The starting design was a 113-residue nanobody, modelled against a helical surface of aspartyl-tRNA amidotransferase subunit B from Bacteroidota. No binding was measured for this account, and every structure and outcome is a prediction.

Target sequence: MPLENKINEEIKAAMLAKKEAELRALRAIKSAILLAKTADGQQGDLTHEDETKLLQKLAKQRKDSIEIFTKQNREDLAKKEIEELDVIQRFFTHTFERRRIERRIEKNHRKPWSKLCSRNGKSNGRS

Starting nanobody: QVQLQESGGGLVQPGGSLRLSCAASGTSSILYLMGWYRQAPGKERELVASIIILGRTNYAESVEGRFTISRDNVKNTLYLQMNSLKPEDTAMYYCRDPIDDSWGQGTQVTVSS

Residues are numbered sequentially along each chain, without an antibody numbering scheme. In CDR1, Y32 lay against target K63, I66 and L85, and L33 against target F92. In CDR2, I52, I53 and L54 together covered target I82, D86 and Q89. In CDR3, the P98 backbone hydrogen-bonded to target Q56, I99 rested on target A59 and K60, and D97 and D100 formed salt bridges with target lysines. Framework residues Y37 and L47 met target F96. Each design was made from the running best and compared with it.

The first design tried D100W, and predicted binding dropped sharply. Binder D100 had formed salt bridges with target K60 and K63, whereas the mutant could not be placed reliably. A bulky indole may fit poorly beside these lysines, although the effects of added size and lost charge could not be separated.

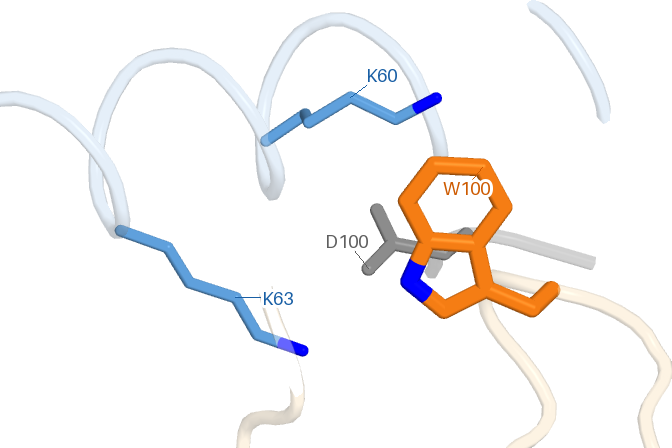
D100W near target K60 and K63, with the old side chain gray, the new one orange and target residues blue. Each close-up shows one of several predicted models, with close polar atoms joined by dashes; some don't hold up in repeat predictions, and the text doesn't count them.

For L33T/R96D, the likely result was no change in binding. Binder T33 kept the leucine's contact with target F92, reached F96 and hydrogen-bonded to Q89. Binder R96 had only grazed target F96, while the aspartate formed a salt bridge with target R99. The nanobody shifted, and its new polar contacts brought no net gain, so the pair was not kept.

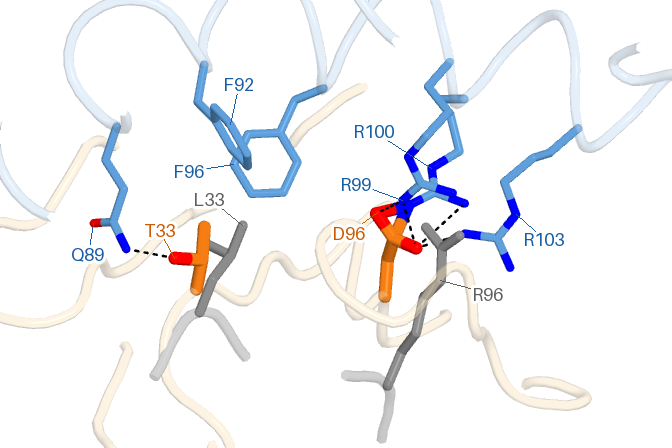
L33T/R96D with target Q89, F92, F96 and R99.

Y32D made the nanobody bind far worse in the prediction. The tyrosine had lain against target K63, I66 and L85, and with aspartate no dependable pose emerged. Two aliphatic residues and a lysine's hydrocarbon stem make a greasy patch, probably a poor place for a short, charged side chain.

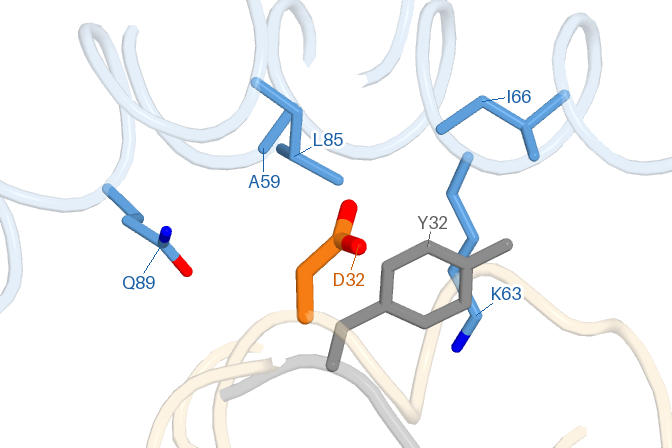
Y32D laid onto the earlier pose, near target K63, I66 and L85.

When L54H/D100Y was introduced, modelled binding became much looser. Binder L54 had covered target I82 and D86, and binder D100 had paired with target K60 and K63. The mutant's placement was uncertain. Either mutation could have been responsible, though the result agreed with a poor fit for large rings at binder position 100.

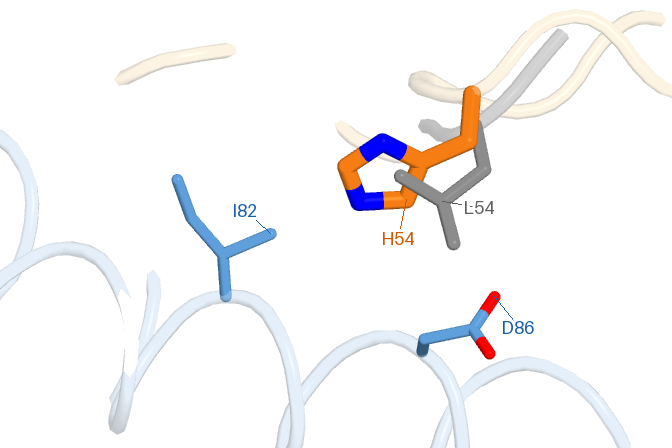
L54H laid onto the earlier pose, beside target I82 and D86.

The next design tried R96L/D101T, and computed binding held steady. Binder position 96 lost its faint contact with target F96, while T101, like the aspartate before it, only brushed target Q56. Binder I99 gained a contact with target F92. Neither replaced charge appeared to contribute much, and the starting design remained the running best.

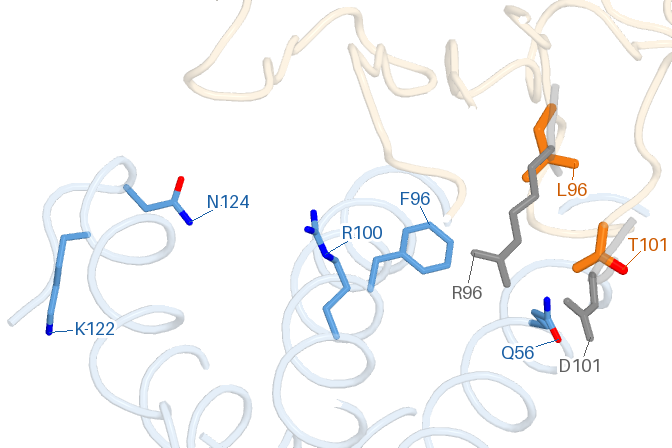
R96L/D101T with target Q56, F96 and R100.

The verdict on I99N/D100S was that much worse binding was likely. Binder I99 had rested on target A59 and K60, next to the salt bridges of binder D100, and the mutant found no convincing pose. A polar amide may be a poor substitute for isoleucine against an alanine and a lysine stem, but this pair did not isolate that effect.

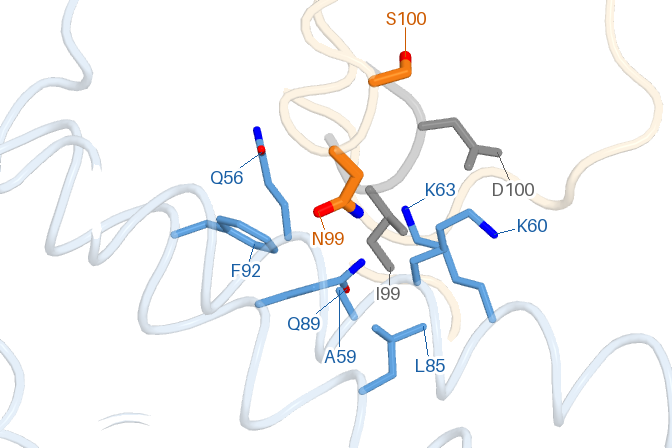
I99N/D100S with target A59, K60 and K63.

S50M made the nanobody a weaker predicted binder. The serine had no lasting contact with the target, and the methionine variant could not be positioned with confidence. No lost contact explained the result, although the longer side chain may have lacked room.

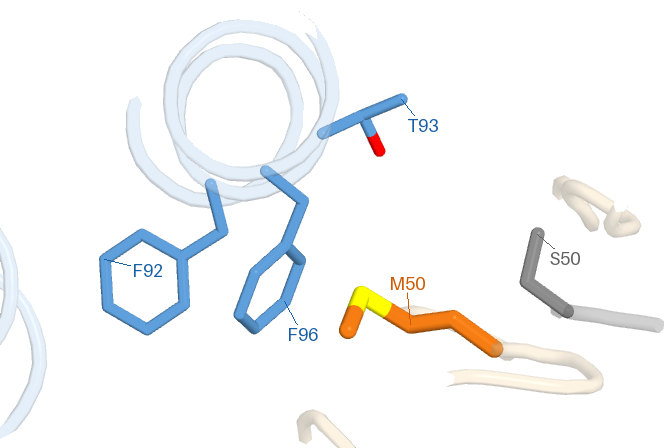
S50M near target F92, T93 and F96.

With I52S/D100S introduced, modelled binding became much tighter. Binder I52 had leaned on target Q89, whereas the smaller serine hydrogen-bonded to target D86. Binder S100 gave up the salt bridges to target K60 and K63 and made no regular contact in their place. The nanobody shifted, bringing its framework W103 onto target F96.

A small hydroxyl is a natural partner for a carboxylate, and it may have let CDR2 settle differently. Neither mutation was tested alone, so the credit belonged to the pair. The salt bridges of binder D100 were evidently dispensable in this setting. Both mutations were carried forward in the new running best.

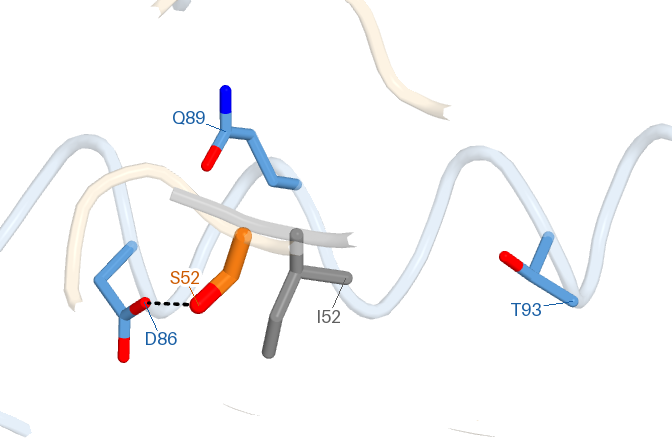
I52S with target D86, Q89 and T93.

D101Y was tried on this background, and predicted binding dropped. The aspartate had only brushed target Q56, and the tyrosine found no stable partner. The pose moved, adding a hydrogen bond from binder Y32 to target E67 and a salt bridge from binder E46 to target R100, but parting binder W103 from target F96. The aromatic contact may have been worth more than the polar gains.

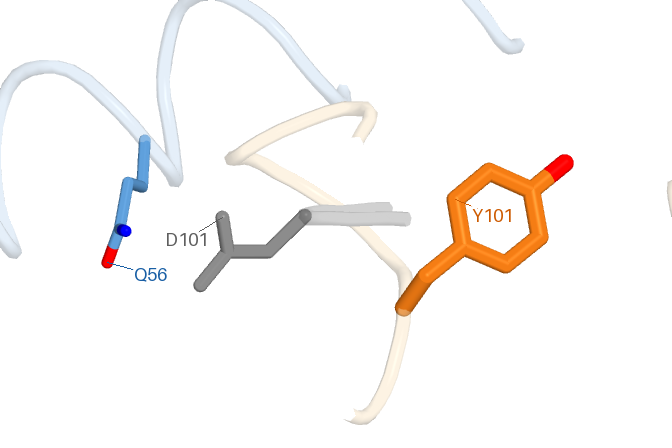
D101Y beside target Q56.

For S28F, the likely result was better binding. Binder S28, in CDR1, had made no persistent contact, and the phenylalanine only grazed target K63. So slight a contact did not explain the gain, although the ring might have helped to shape the loop. S28F joined I52S/D100S in the running best.

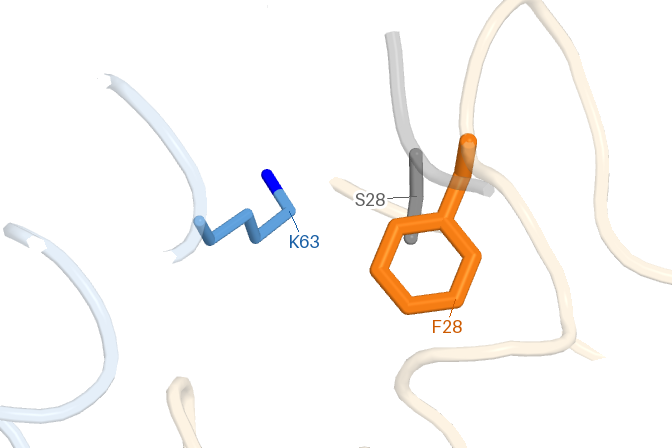
S28F beside target K63.

M34R made the nanobody bind far worse, according to the model. In the running best, binder M34 lay against target Q89, while the arginine lost this contact and scarcely reached target F92. Methionine is flexible and nonpolar, and a charged group in its place was probably costly with no acidic partner to meet it.

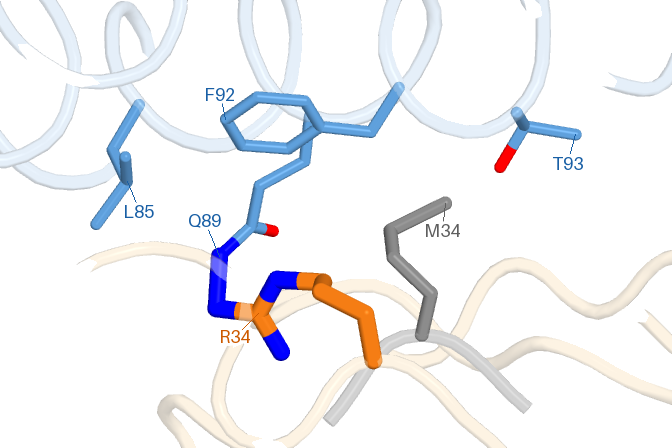
M34R with target L85, Q89, F92 and T93.

Introducing L54Q gave much looser computed binding. Binder L54 had covered target I82 and D86 while its backbone hydrogen-bonded to D86, and the glutamine variant had no trustworthy pose. This single mutation suggested that a nonpolar side chain against target I82 helps hold CDR2 in place.

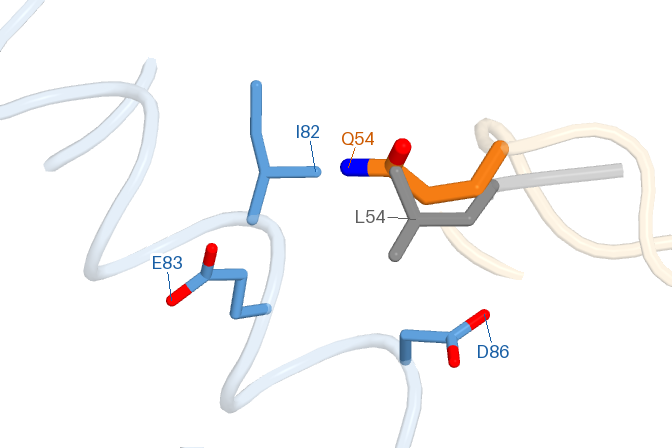
L54Q laid onto the earlier pose, near target I82, E83 and D86.

Another design tried L54T/I99L, and predicted binding fell steeply. Binder T54 still touched and hydrogen-bonded to target D86 but no longer reached I82. Binder L99 retained target A59, K63 and F92, exchanging K60 for Q56. Uncovering target I82 would fit the L54Q result, although the altered branching at binder position 99 may also have mattered.

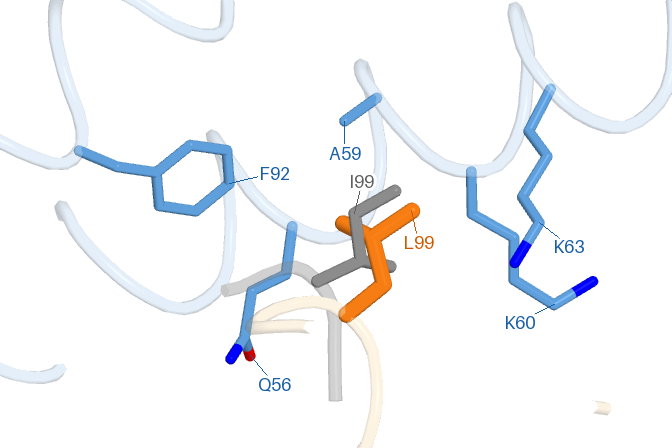
I99L with target Q56, A59, K60, K63 and F92.

In short, R56V was expected to bind much worse. Binder R56 had formed a salt bridge with target D86, despite lying near the positive charge of target R90. Valine kept no hold on the target, and the pose changed. The attraction to the aspartate apparently outweighed any repulsion between the arginines.

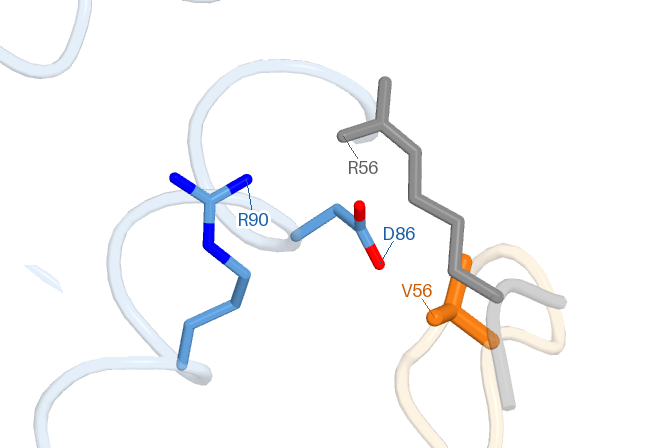
R56V with target D86 and R90.

I99D made the nanobody a far weaker predicted binder. The isoleucine had fitted among target A59, K60, K63 and F92, whereas the aspartate kept only K63, with which it formed a salt bridge. As the nanobody moved, its M34, L47 and I53 lost contact with target Q89, T93 and I82, respectively. Despite the flanking lysines, this site seemed to need hydrocarbon more than a complementary charge.

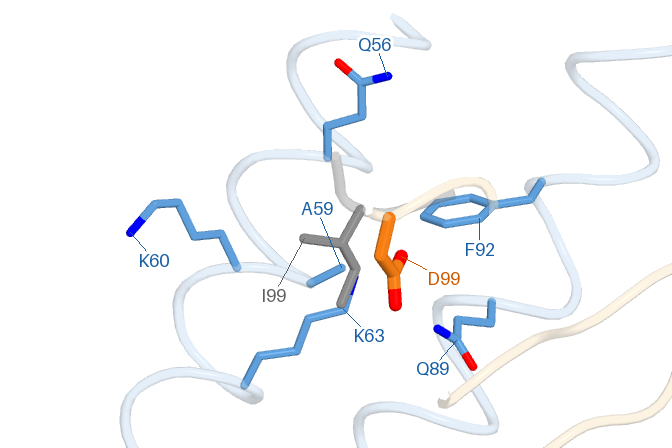
I99D with target A59, K60, K63 and F92.

When Y32F/S52N was introduced, modelled binding loosened greatly. Binder F32 stayed on target K63 but left L85 for I66 and E67, and binder N52 still hydrogen-bonded to target D86. The shifted pose gained some contacts but separated binder M34, Y37 and L47 from target Q89, F96 and T93. Keeping a ring and a hydrogen bond was therefore not enough, though neither mutation could be blamed alone.

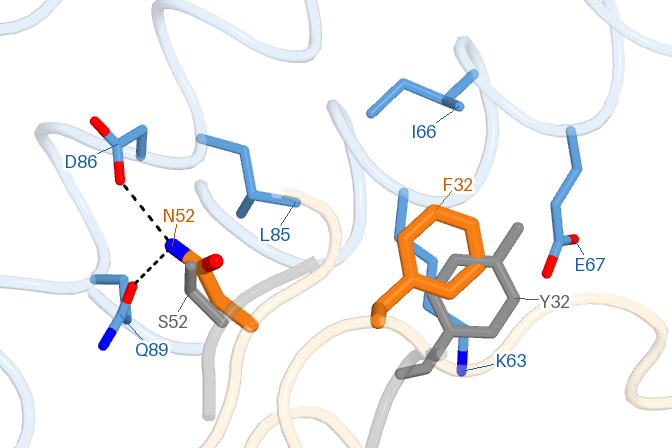
Y32F/S52N with the old binder laid onto the new pose, near target K63, I66, E67, L85 and D86.

P98L was tried next, and computed binding dropped sharply. Like the proline, the leucine touched target F92 and made a backbone hydrogen bond to target Q56. The differences lay elsewhere, as the nanobody moved, its M34 and L47 left target Q89 and T93, and its L54 backbone lost the bond to target D86. Proline's rigid ring may have held CDR3 in a shape that supported those contacts.

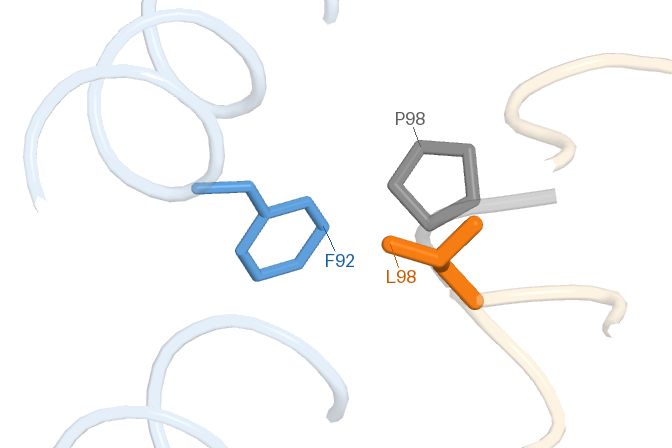
P98L beside target F92.

For S29H/S52G, the likely result was much worse binding. Binder S29 had no settled contact, and the histidine only skimmed target T70. Glycine at binder position 52 lost the hydrogen bond to target D86 and hardly met Q89. Binder L33 gained contacts with target Q89 and F92, but the three contacts lost with P98L disappeared again. The missing hydroxyl at position 52 was a plausible cause, though it was not isolated.

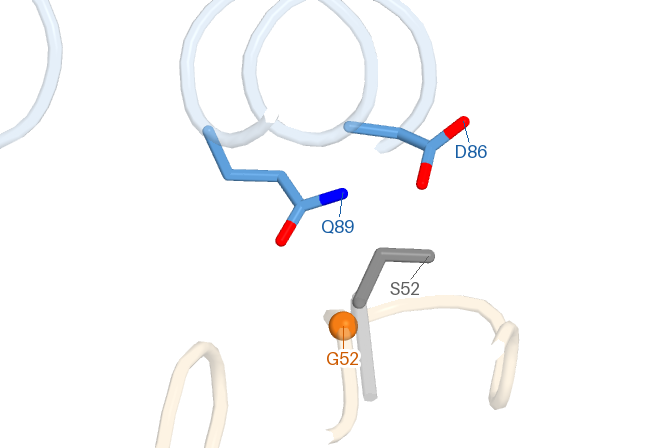
S52G with target D86 and Q89.

D101E made the nanobody bind worse in the prediction. Aspartate and glutamate carry the same charge, and each made only glancing contact with target Q56. The contacts did not explain the cost of the extra methylene group.

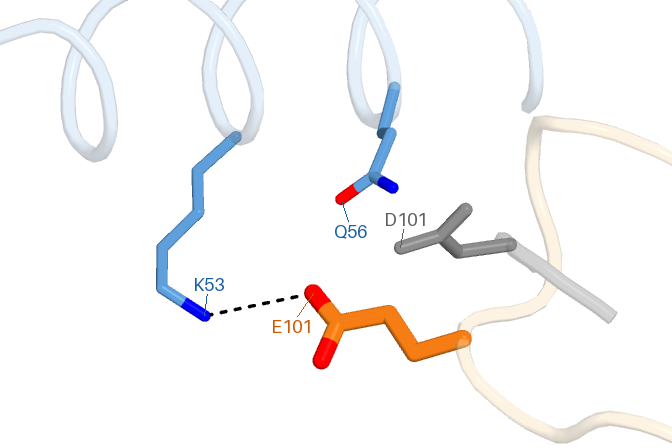
D101E near target K53 and Q56.

The best design overall was S28F/I52S/D100S, which had a confidently modelled interface and was predicted to bind far better than the starting nanobody.

Final sequence: QVQLQESGGGLVQPGGSLRLSCAASGTFSILYLMGWYRQAPGKERELVASISILGRTNYAESVEGRFTISRDNVKNTLYLQMNSLKPEDTAMYYCRDPISDSWGQGTQVTVSS

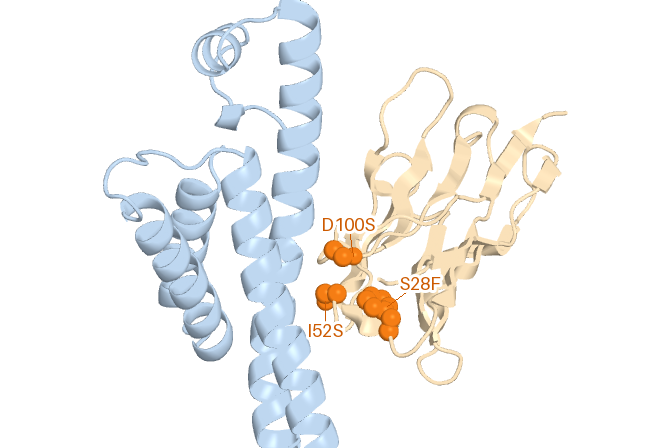
The whole final complex, with the target pale blue, the binder pale orange and the side chains that differ from the start as orange spheres.

Taken together, the predictions favored a binder that covered the nonpolar parts of the target's helices and gathered polar partners around target D86. That aspartate was met by a small hydroxyl at binder position 52, an arginine at 56 and the backbone of 54. Binder I53 and L54 supplied aliphatic cover for target I82, and binder I99 did the same for target A59, F92 and the neighboring lysine stems. The favored binder also kept Y32 against target K63 and L85, an uncharged M34 against target Q89, and a rigid P98. Its framework took part too, with Y37 and W103 on target F96 and L47 on target T93. Phenylalanine at binder position 28 was preferred for unclear reasons, and serine sufficed at 100 when paired with S52.

The predictions disfavored polar or charged replacements at binder positions 32, 34, 54 and 99, large rings at 100, longer side chains at 50 and 101, and the loss of binder R56 or P98. A new salt bridge was no guarantee of better predicted binding, especially when it came with a shift that broke up the existing nonpolar contacts.